Side-chain changes in a nanobody against a putative flavodoxin

An acidic protein surface poses a chemical problem for a binder: carboxylates are costly to bury without a partner, while the nonpolar patches between them offer limited room for packing. The site considered here, on a putative flavodoxin from Amygdalobacter, was of this kind. It consisted mainly of helices and loops, with aspartates and glutamates surrounding a methionine and neighboring alanines.

Target sequence: MKVSVAYYSETGNTQELADMLTAALQTEGAEVYETAVSDVDSSEFLDSDLLVFATPATGTEEIDQIEMQAFIDDIASQLSGRKVFLCGTFGWGDGEYMQAWQEAMADLGCQFAHEPFTCLESPDDEAEDKLAEIAKELFRSI

Starting nanobody (VHH) sequence: DVQLQASGGGSVQAGGSLRLSCVASQNVLGKGLPGWYRQVPGSQRERVALIGRKLTLYAGSVEGRFTISRDNAKNSIYLQMNNLKPEDSAVYYCRAYRNGDYWGQGTQVTVSS

In silico complex, binder last:
Amino acid sequence: MKVSVAYYSETGNTQELADMLTAALQTEGAEVYETAVSDVDSSEFLDSDLLVFATPATGTEEIDQIEMQAFIDDIASQLSGRKVFLCGTFGWGDGEYMQAWQEAMADLGCQFAHEPFTCLESPDDEAEDKLAEIAKELFRSI
Amino acid sequence: DVQLQASGGGSVQAGGSLRLSCVASQNVLGKGLPGWYRQVPGSQRERVALIGRKLTLYAGSVEGRFTISRDNAKNSIYLQMNNLKPEDSAVYYCRAYRNGDYWGQGTQVTVSS
């Protein structure tokens, strides 16, 4: 299984989350292309069985509009029918942005391989345990 | 104040081995994904190896050659570097992230061909 992971991170929290997910996927035997969204090669990203987008909340209901949303907009015509997993971090609130984001990605035709994952600030031991389980579930669903 | 002390660097010929150590003054290496990064002058620091409670992550360029480990009783992480190549030459930094970055001062690794 090949997985692409594009992340946007301002403070490092979401990069840490993306790193944990990548480690979990590699433990299950996946080949992972992980990159900051600012460095992404769209052809390499799209050439995978699973597309993962990781970004922190921007406010209560949005994702980053400059890099992550722009990247999604750029590849939107190629997302219909693709298997997707969404994850991210938040600094306050309850991760409310994820519901709106999932709805927007569904409008582009994405098929979700798993319920999205969010955590408060830096991922901890509980997040590590959960991401290890999510990776197993993702590997079985592809 | 949290202090990370990195050690174990040095000069070695290609094909050789080194073991890096990082000791923390507080328990910041037992949580999250602490690990090792390296930097060649003029480049960004790059991730080398990270270790969690259940998970490890290696850069593709070092997989199979480097092994990260942790000893929580000593507040320490280690990087065993085998089959070293000249492109592994860099300053190696240990890092912990817990609502903020904690970086060691770095230890130089130099691999001659």
């Amino acid at each position: 299984m090949k997985v692409s992971v594009a992340y946007y991170s301002e403070t490092g929290n979401t990069q840490e989350l993306a790193d944990m997910l990548t480690a979990a996927l590699q433990t299950e035997g996946a080949e992972v292309y992980e990159t900051a969204v600012s460095d992404v090669d769209s052809s390499e990203f799209l050439d995978s069985d699973l597309l993962v987008f990781a970004t922190p909340a921007t406010g209560t209901e949005e994702i980053d509009q400059i890099e992550m949303q722009a990247f999604i907009d750029d590849i939107a015509s190629q997302l219909s029918g693709r298997k997707v997993f969404l994850c991210g971090t938040f600094g306050w609130g309850d991760g409310e942005y994820m519901q709106a984001w999932q709805e927007a990605m569904a409008d582009l035709g994405c098929q979700f391989a798993h319920e999205p994952f969010t955590c408060l600030e830096s991922p901890d031991d509980e997040a590590e345990d959960k991401l290890a389980e999510i990776a197993k579930e993702l590997f079985r669903s592809i | 104040d949290v202090q990370l002390q990195a050690s174990g660097g040095g000069s070695v010929q290609a094909g050789g081995s080194l073991r890096l150590s990082c000791v923390a003054s507080q328990n910041v290496l037992g949580k999250g994904l602490p690990g090792w990064y390296r930097q060649v002058p003029g480049s960004q620091r790059e991730r080398v190896a990270l270790i969690g409670r259940k998970l490890t992550l290696y850069a593709g360029s070092v997989e199979g050659r480097f092994t990260i480990s942790r000893d929580n009783a000593k507040n320490s992480i280690y990087l065993q570097m085998n089959n070293l190549k000249p492109e592994d030459s860099a300053v190696y930094y240990c890092r912990a992230y817990r609502n903020g970055d904690y970086w060691g001062q770095g230890t130089q690794v130099t691999v001659s061909s």

Residues are numbered sequentially along each chain, without an antibody numbering scheme. All structures were computed, and every effect came from comparing modelled interfaces, with nothing measured. Each mutant was made from the current lead, initially the starting nanobody, and compared with it.

1. The binder's CDR2 was changed at two sites, leucine 55 to valine and threonine 56 to proline. Leu55 had packed against the target's Ala23, Ala24 and Glu128, with a backbone hydrogen bond to Glu128, while Thr56 only grazed Ala23. Following these changes, the complex was predicted to be far less stable. The mutant could not be placed reliably on the target, so its contacts were unknown. Valine's shorter reach or proline's rigid backbone could have been responsible.

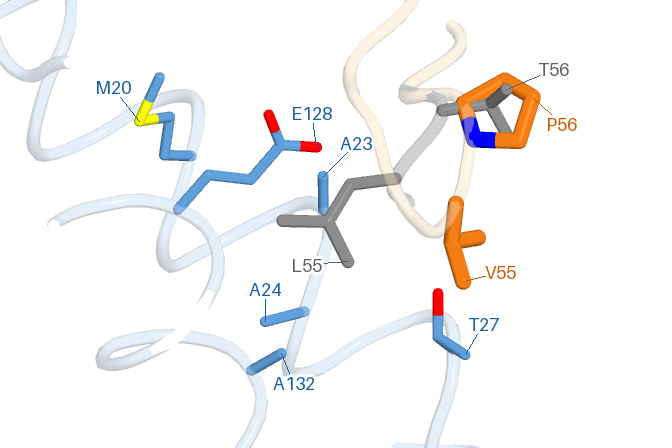
Leucine 55 to valine and threonine 56 to proline, laid onto the earlier design's pose, with old side chains in gray, new ones in orange and target residues, including Ala23, Ala24 and Glu128, in blue. Each close-up shows one of several predicted models, with close polar atoms joined by dashes; the text follows the consensus of the predictions, so the two can differ.

2. In CDR3, the change was arginine 98 to histidine. The arginine had made only marginal contact with the target's Ser122. The computed verdict was improved binding, and this mutant became the current lead. His98 packed against the target's Glu16 and Ser122 and hydrogen-bonded to Glu16 and the backbone of Pro123. Nearby, the binder's Tyr97 gained a hydrogen bond to the target's Asp19, while Arg95 lost its salt bridge to Glu16. A compact polar ring probably fitted here better than a long, flexible chain, even on an acidic surface.

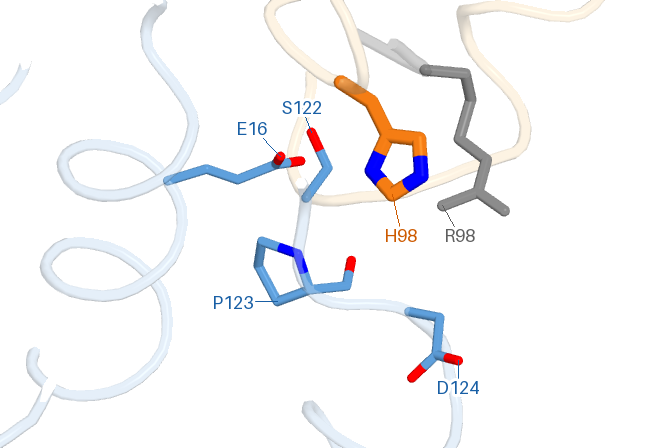
Arginine 98 to histidine, with the target's Glu16, Ser122 and Pro123.

3. This mutant combined leucine 33 to isoleucine in CDR1 with arginine 95 to valine in CDR3. Leu33 had packed on the target's Asp19 and Met20 and bonded to Glu16 through its backbone, and Arg95 had hydrogen-bonded to Gln15. The mutant was a much weaker predicted hit than the current lead. Ile33 kept the leucine's contacts, but Val95 made no lasting contact, and the binder's Tyr97 and His98 lost their hydrogen bonds to the target's Asp19 and Glu16. Suspicion fell on removing the arginine, although this pair could not establish that.

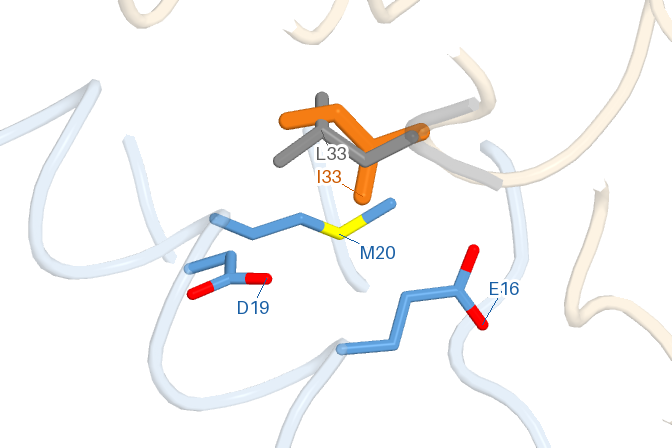
Leucine 33 to isoleucine, with the target's Glu16, Asp19 and Met20.

4. The change leucine 55 to glycine removed the binder side chain lying against the target's Ala23, Ala24 and Glu128. Of the two designs, the better predicted binder was the current lead. Gly55 merely brushed the target's Ala23 and Thr27, and its backbone bond to Glu128 was gone. The binder's Arg53 and Lys54 made new contacts with Glu128, but these apparently could not compensate for uncovering the alanines and making the loop more flexible.

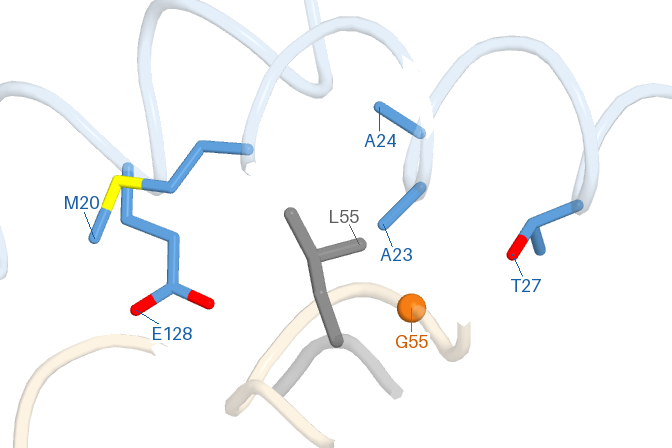
Leucine 55 to glycine, with the target's Ala23, Ala24, Thr27 and Glu128.

5. Two CDR3 changes came together, tyrosine 97 to isoleucine and aspartate 101 to tyrosine. Tyr97 had packed on the target's Gln15 and Glu16 and hydrogen-bonded to Asp19, whereas Asp101 had scarcely reached Thr11. The modelled grip tightened, and the double mutant became the current lead. Ile97 packed on the target's Gly12 and Glu16, and Tyr101 covered Thr11 and Gly12 while hydrogen-bonding to Gln15. The binder's Arg95 gained a salt bridge to Asp19, although His98 lost contacts. Better coverage of the target's loop and removal of a negative charge were both plausible reasons, and neither change could be credited alone.

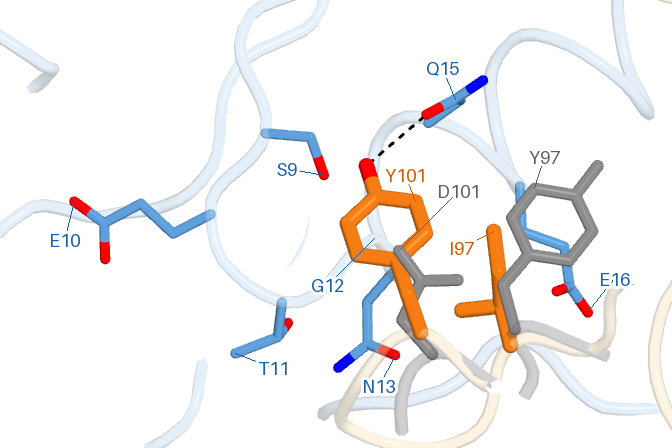
Tyrosine 97 to isoleucine and aspartate 101 to tyrosine, with the target's Thr11, Gly12, Gln15 and Glu16.

6. The change isoleucine 97 to serine put a small polar group where the binder had packed against the target's Gly12 and Glu16. With it, the modelled complex was much less stable. Ser97 hydrogen-bonded to Glu16 but lost the packing, and the binder's Asn99 lost its backbone bond to the target's Asn13. An exposed hydrogen bond must compete with water, and this one was probably a poor exchange for a close nonpolar fit.

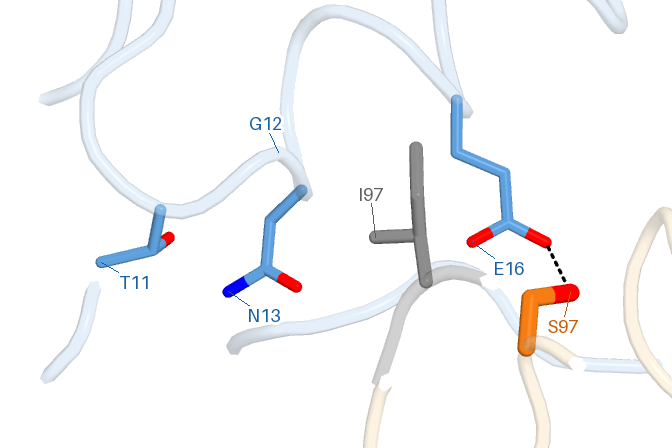
Isoleucine 97 to serine, with the target's Gly12, Asn13 and Glu16.

7. In CDR2, the change was arginine 53 to lysine. Arg53 had packed on the target's Asp125, formed salt bridges with Asp125 and Asp129, and bonded to Glu128 through its backbone. The predicted verdict was essentially unchanged binding, and the current lead stayed. Lys53 kept these contacts except the bridge to Asp129, which therefore seemed to contribute little. Elsewhere, the binder's Arg95 lost its bridge to the target's Asp19 without an evident penalty.

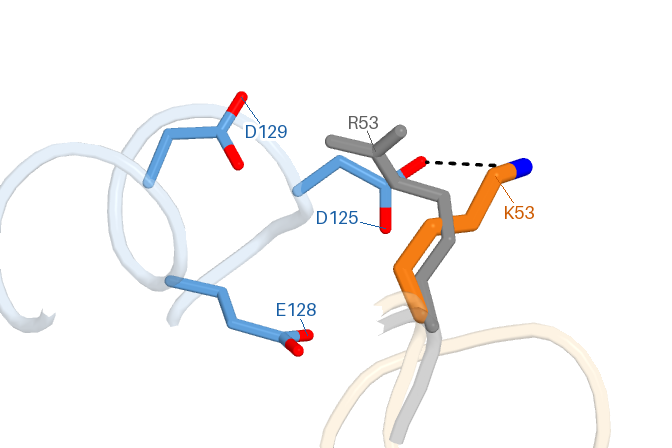
Arginine 53 to lysine, with the target's Asp125, Glu128 and Asp129.

8. The change tyrosine 101 to isoleucine replaced the binder's ring that covered the target's Thr11 and Gly12 and hydrogen-bonded to Gln15. This mutant came out as a weaker predicted hit than the current lead. Ile101 retained only the packing on Gly12. Nonpolar character alone was apparently insufficient: tyrosine offered both a flat face for the loop and a hydroxyl that could pair with the glutamine.

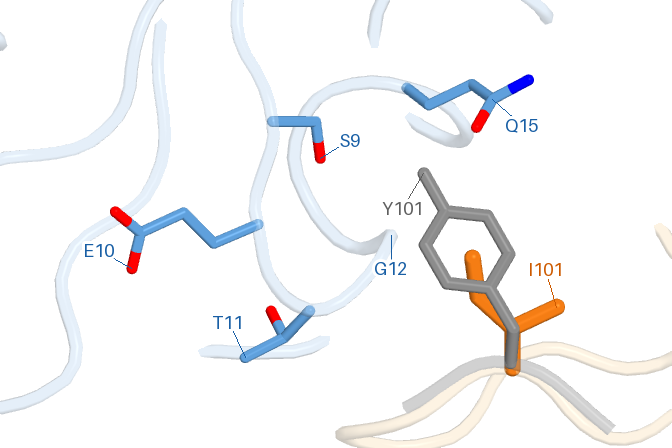
Tyrosine 101 to isoleucine, with the target's Thr11, Gly12 and Gln15.

9. The change arginine 53 to phenylalanine removed the binder's positive charge facing the target's Asp125 and Asp129. Between this mutant and the current lead, neither was clearly the better predicted binder, so the lead was kept. Phe53 formed no salt bridges but still packed on Asp125 and bonded to Glu128 through its backbone. Arginine, lysine and phenylalanine all shared those features, suggesting that charge mattered little at this position.

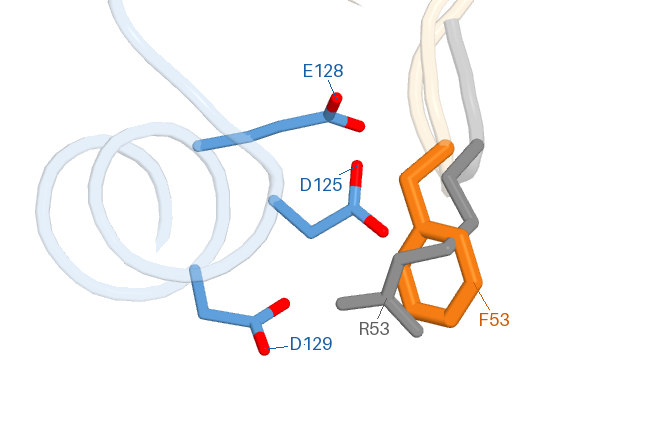
Arginine 53 to phenylalanine, with the target's Asp125, Glu128 and Asp129.

10. The change leucine 55 to isoleucine moved a branch point in the binder side chain that now contacted the target's Met20, Ala23, Ala24 and Glu128. The predicted grip loosened. Ile55 kept the backbone bond to Glu128 and most of the packing but no longer reached Ala24. Since these residues are isomers, shape was the likely cause, with leucine's more distant branch fitting better between the target's helices.

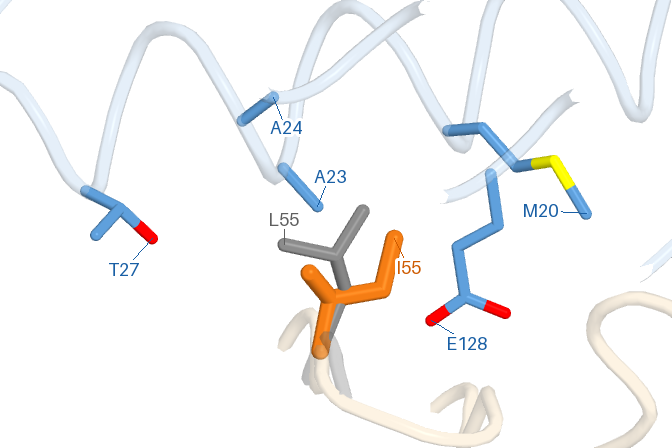
Leucine 55 to isoleucine, with the target's Met20, Ala23, Ala24 and Glu128.

11. In CDR3, the change was arginine 95 to isoleucine. Arg95 had formed a salt bridge with the target's Asp19. Following this change, the computed complex was far less stable. Ile95 found no persistent partner, and the binder's Leu33 and Ile97 lost their contacts with the target's Glu16, although His98 regained its own. Because mutant 7 had lost the same bridge harmlessly, the arginine probably did more, perhaps offsetting the site's negative charge or supporting the neighboring loops.

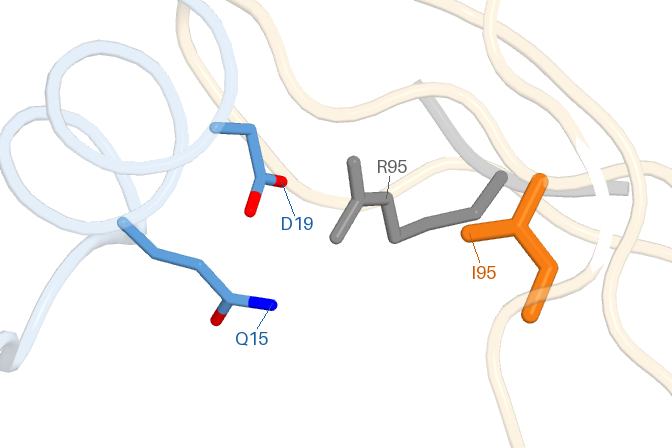
Arginine 95 to isoleucine, with the target's Gln15 and Asp19.

12. In CDR2, the change was leucine 57 to glutamate. Leu57 had rested on the target's Thr22 and Ala23. The modelled verdict was greatly reduced binding. Glu57 lost that packing and brought its carboxylate close to the target's Asp19 and Glu34. Repulsion between like charges probably compounded the loss of nonpolar contact.

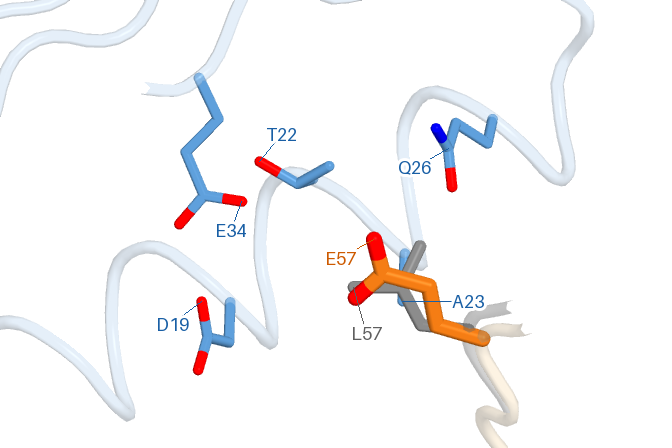
Leucine 57 to glutamate, with the target's Asp19, Thr22, Ala23 and Glu34.

13. This mutant paired leucine 33 to isoleucine with isoleucine 97 to glutamate. Both original binder residues had packed on the target's Glu16, with Leu33 also touching Asp19 and Met20, and Ile97 touching Gly12. Against the current lead, it was a far weaker predicted hit. Ile33 lost both its packing and its backbone bond to Glu16, Glu97 placed a negative charge beside that same target residue, and the binder's Asn99 lost its bonds to Asn13. Repulsion was a likely contributor, but the two changes could not be separated.

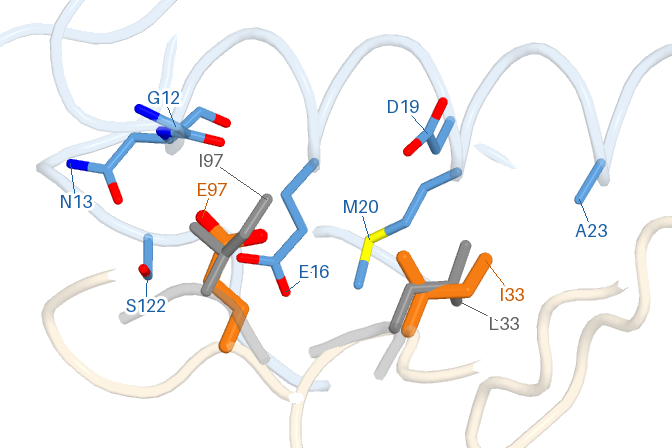
Leucine 33 to isoleucine and isoleucine 97 to glutamate, with the target's Gly12, Glu16, Asp19 and Met20.

14. The change isoleucine 97 to tyrosine restored the binder's original residue in place of the one packing on the target's Gly12 and Glu16. Of the two, the current lead was by far the better predicted binder. Tyr97 packed on the target's Ser122 instead, and the binder's Asn99 lost hydrogen bonds to Asn13 and Ser122. With Tyr101 present, the larger ring seemed unable to occupy the isoleucine's place. This reversal showed that Ile97 mattered to the pair introduced in mutant 5.

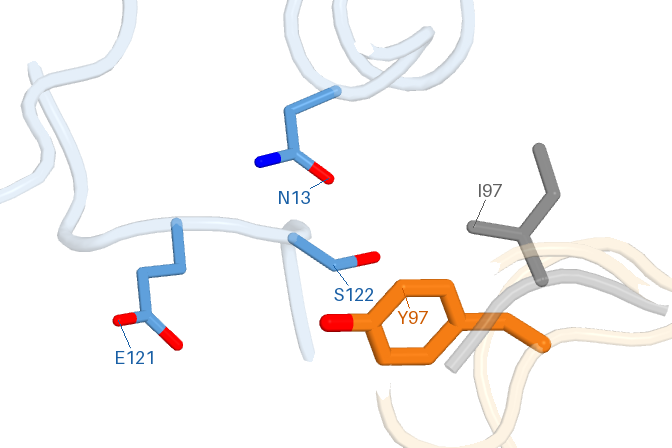
Isoleucine 97 to tyrosine, with the old binder laid onto the new pose beside the target's Asn13, Glu121 and Ser122.

15. The change arginine 95 to valine was now made alone, replacing the binder residue that bridged to the target's Asp19. The modelled grip loosened sharply. Val95 made no consistent contact, the binder's Leu33 lost its backbone bond to the target's Glu16, and Ile97 came away from Gly12. As with isoleucine here, a short, uncharged side chain apparently failed to support the surrounding interface. This change may therefore have been enough to explain mutant 3.

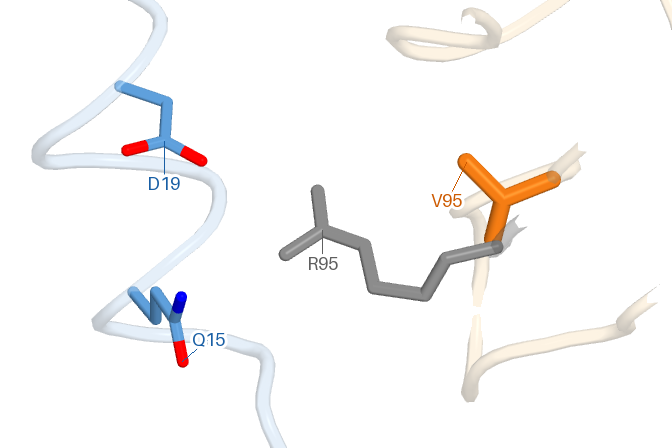
Arginine 95 to valine, with the target's Gln15 and Asp19.

16. In CDR1, the change was leucine 33 to phenylalanine. Leu33 had packed on the target's Glu16, Asp19 and Met20, with a backbone bond to Glu16. Following this change, the complex was predicted to be more stable, and the mutant became the current lead. Phe33 kept those contacts and extended to the target's Ala23. The binder's Leu55 gave up its contact with Met20, and Asn99 exchanged a side-chain bond to the target's Ser122 for one to Glu121. The broader ring probably covered the helix face more completely.

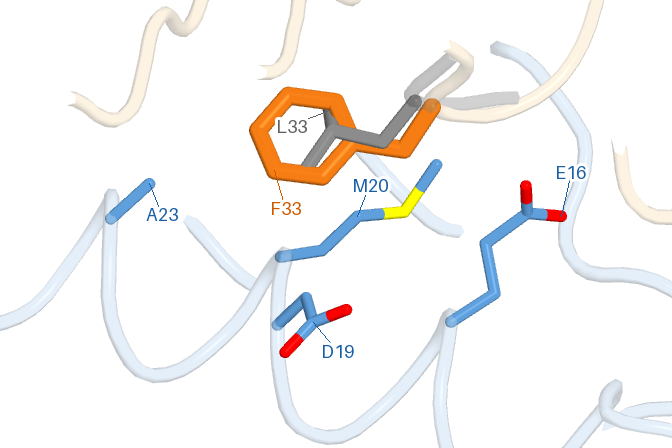
Leucine 33 to phenylalanine, with the target's Glu16, Asp19, Met20 and Ala23.

The best design overall carried leucine 33 to phenylalanine, tyrosine 97 to isoleucine, arginine 98 to histidine and aspartate 101 to tyrosine. Its interface was modelled with confidence, and its predicted binding was far better than that of the starting nanobody.

Final sequence: DVQLQASGGGSVQAGGSLRLSCVASQNVLGKGFPGWYRQVPGSQRERVALIGRKLTLYAGSVEGRFTISRDNAKNSIYLQMNNLKPEDSAVYYCRAIHNGYYWGQGTQVTVSS

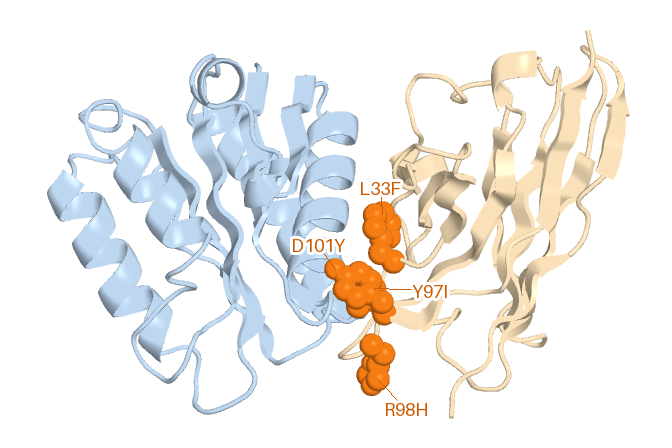
The whole final complex, with the target in pale blue, the binder in pale orange and side chains that differ from the start as orange spheres.

For this target, the predictions favored well-fitted nonpolar side chains laid between the acids. On the helical face around the target's Met20, Thr22, Ala23 and Ala24, that meant an aromatic ring at binder position 33 and leucines at 55 and 57. Around the target's Thr11, Gly12, Gln15 and Glu16, it meant isoleucine at binder position 97 and tyrosine at 101. Polar contacts framed this packing, including backbone bonds from CDR2 to the target's Glu128, hydrogen bonds from the binder's Asn99, and salt bridges from its framework Arg47 to the target's Asp19 and Glu34. Neither Asn99 nor Arg47 was varied.

The predictions also favored keeping the binder's Arg95 and His98, although neither was among the final model's direct contacts, whereas position 53 tolerated both lysine and phenylalanine. They argued against short nonpolar residues at binder position 95, a smaller or differently branched residue at 55, serine or tyrosine at 97 alongside Tyr101, and new carboxylates next to the target's own, at 57 and probably at 97.